Researcher: The target is the glutathione S-transferase TCHQD from Arabidopsis thaliana, and the site is a mostly helical surface rich in charged residues.

Target sequence: MQLYHHPYSIDSQRVRLALEEKGIDYTSYHVNPITGKHMDPSFFRMNPNAKLPVFRNGSHIILDTIEIIEYLERIAEVSSGIEDATFNREVVEWMRKIREWESKLFTLAHIPDNRRLYVSKFLRMVVIARMAESPDLASAYHRKLREAYDTEDKLKDPGALRRSKDHLLRLLDEVETKLEGTTYLAGNEFSMADVMLIPVLARLSLLDLEEEYISSRKNLAEYWALVRRRPSYKKVIGRYFNGWRKYATLVKTWMFVRVRSLLRKY

Starting nanobody: QVQLQESGGGLVQPGGSLRLSCAASGFTFSSYAMSWVRQAPGEGREWVSSISGSGGSTYYADSVKGRFTIARDNVKNTLYLLMDSLKSDDTAVYYCARDYRYSGSYREYFDYWGQGTQVTVSS

Computed backbone of the complex, before any changes:
Amino acid sequence: MQLYHHPYSIDSQRVRLALEEKGIDYTSYHVNPITGKHMDPSFFRMNPNAKLPVFRNGSHIILDTIEIIEYLERIAEVSSGIEDATFNREVVEWMRKIREWESKLFTLAHIPDNRRLYVSKFLRMVVIARMAESPDLASAYHRKLREAYDTEDKLKDPGALRRSKDHLLRLLDEVETKLEGTTYLAGNEFSMADVMLIPVLARLSLLDLEEEYISSRKNLAEYWALVRRRPSYKKVIGRYFNGWRKYATLVKTWMFVRVRSLLRKY
Amino acid sequence: QVQLQESGGGLVQPGGSLRLSCAASGFTFSSYAMSWVRQAPGEGREWVSSISGSGGSTYYADSVKGRFTIARDNVKNTLYLLMDSLKSDDTAVYYCARDYRYSGSYREYFDYWGQGTQVTVSS
Repeated sequence: MQLYHHPYSIDSQRVRLALEEKGIDYTSYHVNPITGKHMDPSFFRMNPNAKLPVFRNGSHIILDTIEIIEYLERIAEVSSGIEDATFNREVVEWMRKIREWESKLFTLAHIPDNRRLYVSKFLRMVVIARMAESPDLASAYHRKLREAYDTEDKLKDPGALRRSKDHLLRLLDEVETKLEGTTYLAGNEFSMADVMLIPVLARLSLLDLEEEYISSRKNLAEYWALVRRRPSYKKVIGRYFNGWRKYATLVKTWMFVRVRSLLRKY
Repeated sequence: QVQLQESGGGLVQPGGSLRLSCAASGFTFSSYAMSWVRQAPGEGREWVSSISGSGGSTYYADSVKGRFTIARDNVKNTLYLLMDSLKSDDTAVYYCARDYRYSGSYREYFDYWGQGTQVTVSS
């Protein structure tokens, strides 16, 4: 089983947490989206949405995060030899609800304007060049170009940013209320609903927003402390959010953006 | 409210083809796996085919594999079943069903059904 991902991608973290919690072995391939390598025609043919993660098991390629997690659940059931026909409607409903919050707009709103605008312009130039080189992929590249323009427009719209924040606040309030009665999001046992939520909380921690969004909510704060002690969290997220790896990643990204800006390679 | 409306059934000769359609409304269509399930006269329901919410994964019963093709159009909120090389054994009422799960691989979690469309294969 192969996973193409980036350690700071929310959906990559979701799939990796599921893999670790289920004890499933996989081969990890890092793909850095800041460099535009996810738009190369060879990678794009396998992944026309240019999104991470990409999951592969032999000839079976799965691109959707929830579809990957449901596939991993089925593998775990077959491998254990115990079929559980338990209806997990609440888990699925939480997974769907948590996915609806768009982390990209929220994340970019917390990055300095000049850096996010430069990255967006660079990606648009890469997409345009790739469209000219690969006419058979032109429709998919055009979709990515439109997505980039749409994101730029939303970043200029205070209403869109406000709605993104309000959506997150409502989600976290629902989580806070649920955690009053349960240890984990969908009950007293860890589930794939927690796998979907944990990377959201980790993103808030990465952006230095714990106090505003997490610590202000007693049950959520206790939950956050609990889930960070899990071996899966430490391996998938904690390893990359602490120490020199976080610093090295930030320095490398900053240097890449700075060098291309100075060379005027837009 | 969730609504599923099948169409495209009818009378066809053996070896013929039909395309079934299912118009969906009242929910975010692309967030759910969809299935075709059929019921022959005097028989129980038989799962035919499933497709994931994205359309990226498809599943077929052995009895229809290679002859039927499931597809979806998430812009038009429509599920399709292209049936080729039809046999008399394919005579049934065909139902469109929504899976509450995304992948459609389990085939036992259908929470909404259409009214069905009759397919009759006879000479």

Modeller: Every structure and binding outcome here is computed rather than measured. Numbering runs sequentially along each chain, without an antibody scheme. The starting nanobody has no reliable predicted placement.

Researcher: Does D99E/R107D bind more tightly or more loosely than the start?

Modeller: More loosely, by prediction. These mutations lengthen an acid and reverse a positive charge in CDR3, but placement remains uncertain, so contacts cannot explain the loss.

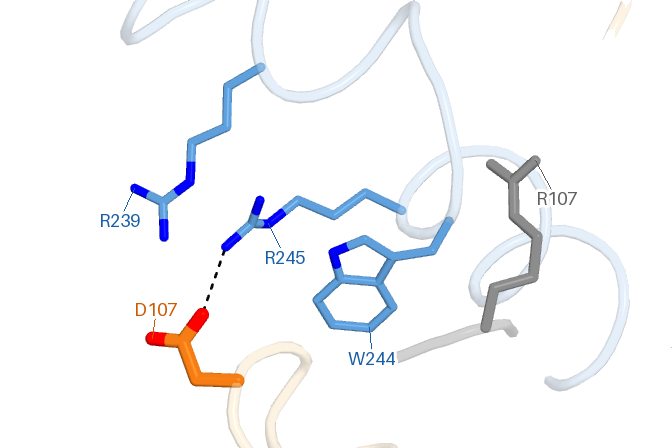
R107D near target R239, W244 and R245, with the old binder overlaid on the new pose (old side chain gray, new orange, target residues blue). Only one of the repeated predictions is pictured each time, with dashes for its possible hydrogen bonds; the text counts only contacts that most of the models share.

Researcher: Is binding preserved with S105D/R107K?

Modeller: Essentially preserved in the model. In CDR3, D105 forms a salt bridge with target R74, while K107 finds no lasting partner. The start remains the best design so far.

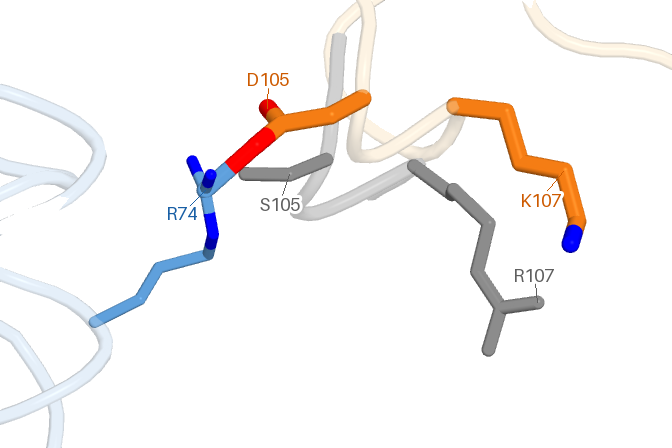
S105D and R107K with target R74.

Researcher: How should G53S/R107D rank against the start?

Modeller: Below it in predicted binding, with no dependable pose to interpret. Both variants containing R107D lose ground, although neither separates it from its companion mutation.

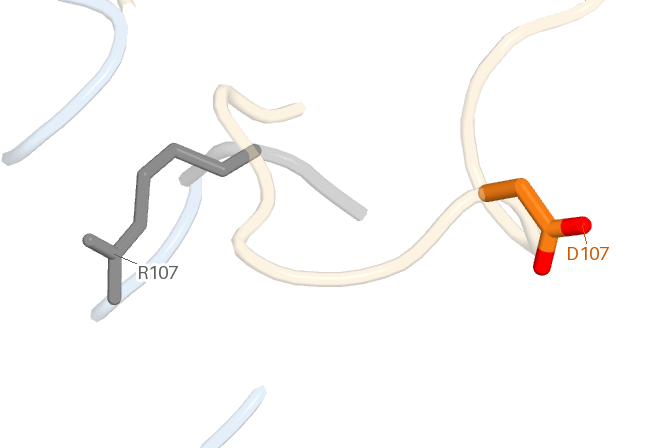
R107D, with the old binder overlaid on the new pose.

Researcher: Does G53S/Y106W improve complementarity?

Modeller: Yes, predicted binding improves greatly, and a defined pose emerges. In CDR2, S53 makes backbone and side-chain hydrogen bonds with target E67. In CDR3, W106 lies against target E70, E73 and R74 and hydrogen-bonds to E77. A small hydroxyl suits a carboxylate, and an indole can cover the carbon stems of charged side chains, so either mutation or both may be responsible. Both carry forward.

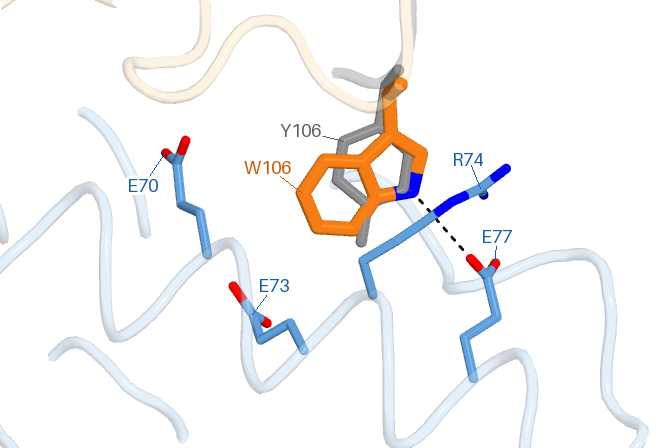
Y106W with target E70, E73, R74 and E77.

Researcher: Does adding T28K/Y100W/S105Y/Y112S tighten or loosen binding?

Modeller: Neither; it is expected to bind about as well, and is set aside. Binder W100 trades target F87 for N88, retaining R89, V92 and the backbone hydrogen bond to R96. Y105 rests against target R74, which serine only grazed. K28 brushes target E100, and position 112 stays unengaged. Binder R101 and Y102 lose some packing, perhaps offsetting the gains.

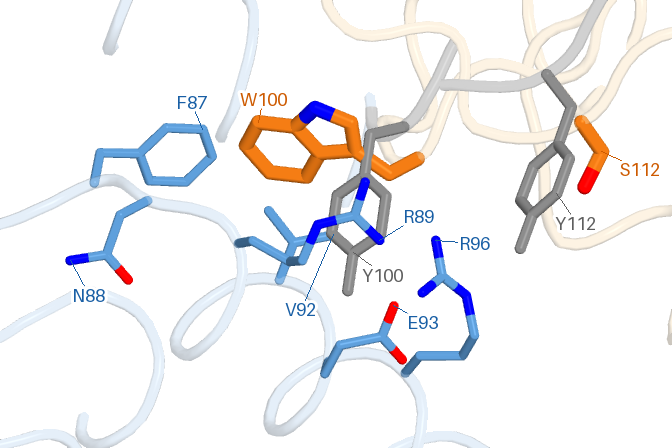
Y100W and Y112S with target F87, N88, R89, V92 and R96.

Researcher: Is binding preserved with S105Y alone?

Modeller: Yes, predicted binding is essentially unchanged, so the mutation is not kept. The ring covers target R74 better than serine does, but other contacts come and go: binder S31 gains packing against target R96, while Y102 loses its hydrogen bond there.

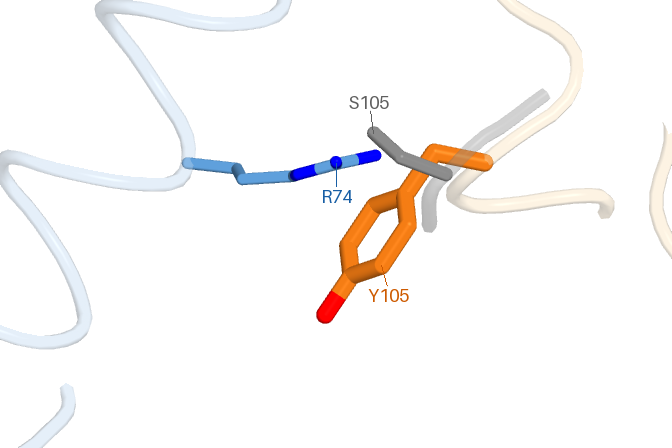
S105Y with target R74.

Researcher: How should Y100W/R107K/Y112S rank against the best design so far?

Modeller: Level with it, by prediction. W100 again exchanges target F87 for N88, and K107, unlike the arginine, forms a salt bridge with target E77. However, the pose shifts and binder R98 approaches target R89, a possible repulsion. G53S/Y106W remains the base.

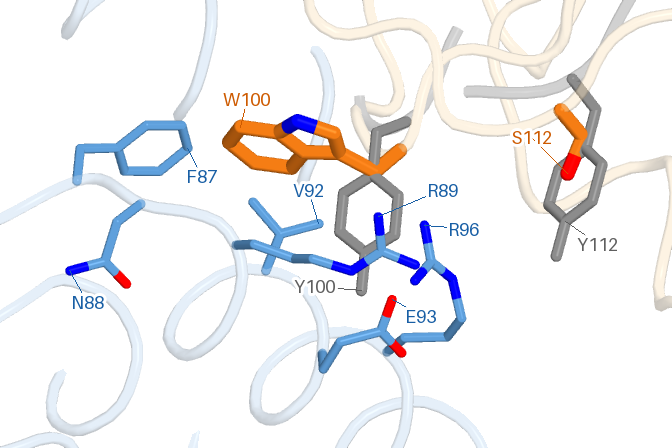
Y100W and Y112S with target F87, N88, R89, V92 and R96.

Researcher: Does T28K/Y100W/S105Y/Y109E improve the fit?

Modeller: Yes, modelled binding improves, and all four carry forward. K28 and W100 behave as before, while Y105 now meets target Y71 as well as R74. Binder position 109 gives up packing against target F87 for a glancing contact with R89. An acid near that arginine may be favorable, and the similar variant with Y112S instead of Y109E brought no gain, but the contact is too faint to settle the cause.

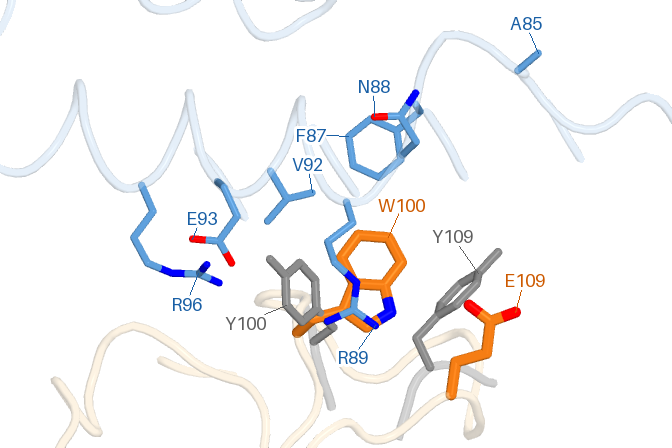
Y100W and Y109E with target F87, N88, R89, V92 and R96.

Researcher: Does S35H bind more tightly or more loosely than that design?

Modeller: Neither, according to the prediction, and it is dropped. This CDR1 position has no consistent target contact with either side chain. Binder W106 loses its hydrogen bond to target E77 without evident cost.

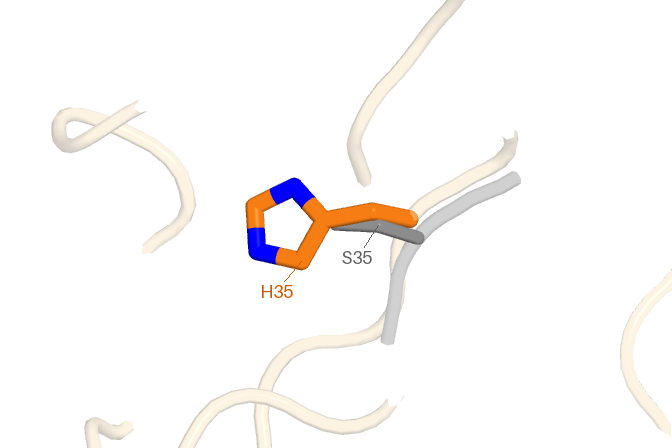
S35H on the binder.

Researcher: Is binding preserved with S53R?

Modeller: No, predicted binding falls sharply, so serine stays. Arginine forms salt bridges with target D64 and E67, but the serine's hydrogen bonds to E67 disappear, along with bonds from binder S52 and S54. It also approaches positively charged target R99. Its bulk probably disrupts the loop's close fit around E67.

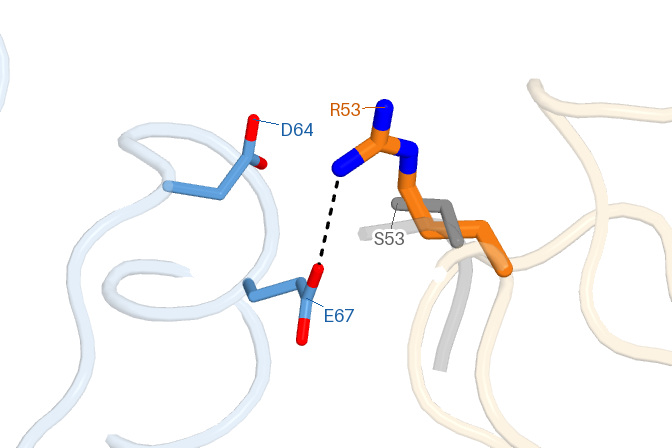
S53R with target D64 and E67.

Researcher: Where should Y112S alone rank?

Modeller: Level with the best design so far in predicted binding, and it is not adopted. Neither side chain at this CDR3 position steadily engages the target, which may explain the tolerance.

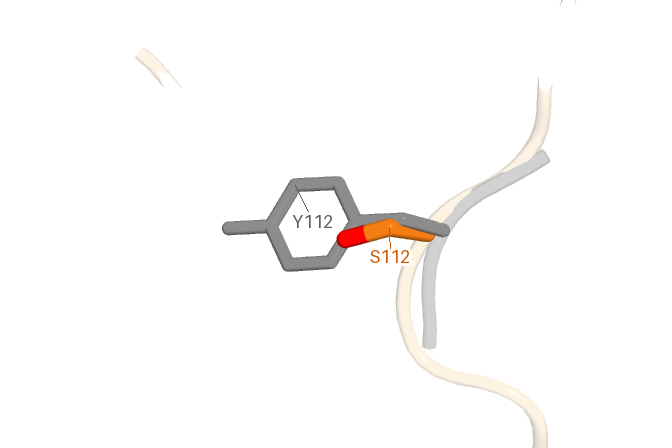
Y112S on the binder.

Researcher: Does K28T/S35N/R107K improve complementarity?

Modeller: Computed binding improves slightly, and all three are kept. The restored T28 only skims target E100, as lysine did, and binder positions 35 and 107 have no persistent partner before or after. The contacts do not explain this gain.

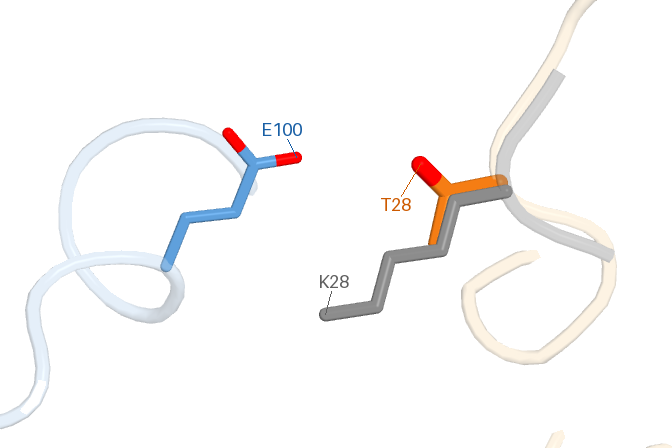
K28T with target E100.

Researcher: On this background, does S53R tighten or loosen binding?

Modeller: It is predicted to loosen it greatly, and is discarded. Salt bridges to target D64 and E67 again come at the expense of the serine cluster's hydrogen bonds, and target R99 is again close by.

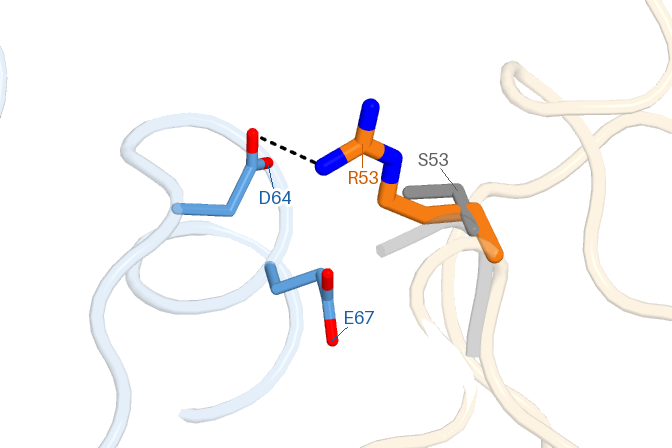
S53R with target D64 and E67.

Researcher: Is binding preserved with E108P/E109Y/Y112S?

Modeller: No, it is reduced in the model, so none carries forward. Binder position 109 leaves target R89 and hydrogen-bonds to E83, while 108 and 112 remain unengaged. K107 gains salt bridges to target E77 and E83, so the contacts offer no clear cause. Proline may constrain CDR3, or the removed acids may matter.

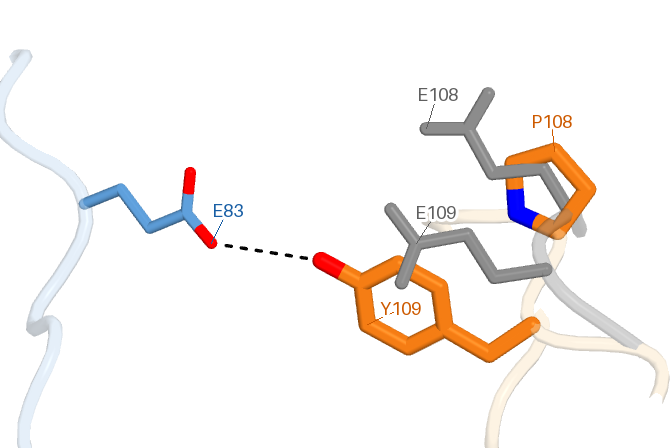
E108P and E109Y with target E83.

Researcher: How should W100I/W106K rank?

Modeller: Below the best design so far in predicted binding. I100 keeps target R89 and the backbone bond to R96, but exchanges N88 and V92 for F87. K106 forms a salt bridge with target E77 but loses the indole's packing against E70 and R74. Lost aromatic surface is a plausible cause, though the two mutations cannot be separated.

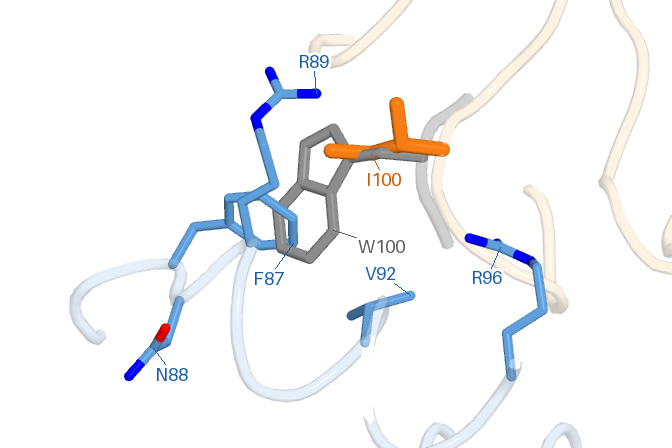
W100I with target F87, N88, R89, V92 and R96.

Researcher: Which design is best overall?

Modeller: S35N/G53S/Y100W/S105Y/Y106W/R107K/Y109E, which has a confidently modelled interface and far better predicted binding than the start.

Its sequence: QVQLQESGGGLVQPGGSLRLSCAASGFTFSSYAMNWVRQAPGEGREWVSSISSSGGSTYYADSVKGRFTIARDNVKNTLYLLMDSLKSDDTAVYYCARDWRYSGYWKEEFDYWGQGTQVTVSS

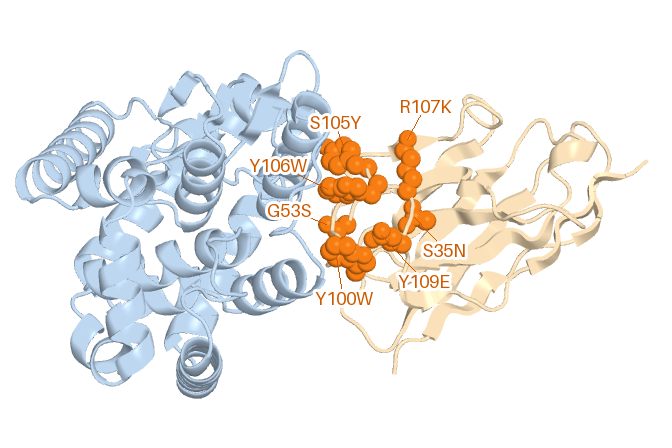
The final complex, with the target pale blue, the binder pale orange and side chains differing from the start as orange spheres.

Researcher: What does this target want from a binder?

Modeller: The predictions favor small hydrogen-bonding residues in CDR2, with S52, S53 and S54 surrounding target E67. In CDR3 they favor aromatics: W100 against target N88, R89 and V92; Y102 against I66, V92 and R96; and W106 across E70 and R74, bonding to E77. Binder Y105 covers target Y71 and R74, although S105Y alone brings no gain. Binder S31 and Y32 flank target R96, S103 hydrogen-bonds to target E70, and D111 pairs with target R89, near which an acid at binder position 109 may help.

Above all, the predictions argue against arginine at binder position 53. Less certainly, because these appear only in combinations, they disfavor R107D, removing both acids at 108 and 109, and replacing both interface tryptophans. On this charged surface, a new salt bridge appears to be a poor trade for close hydrogen bonding or aromatic packing.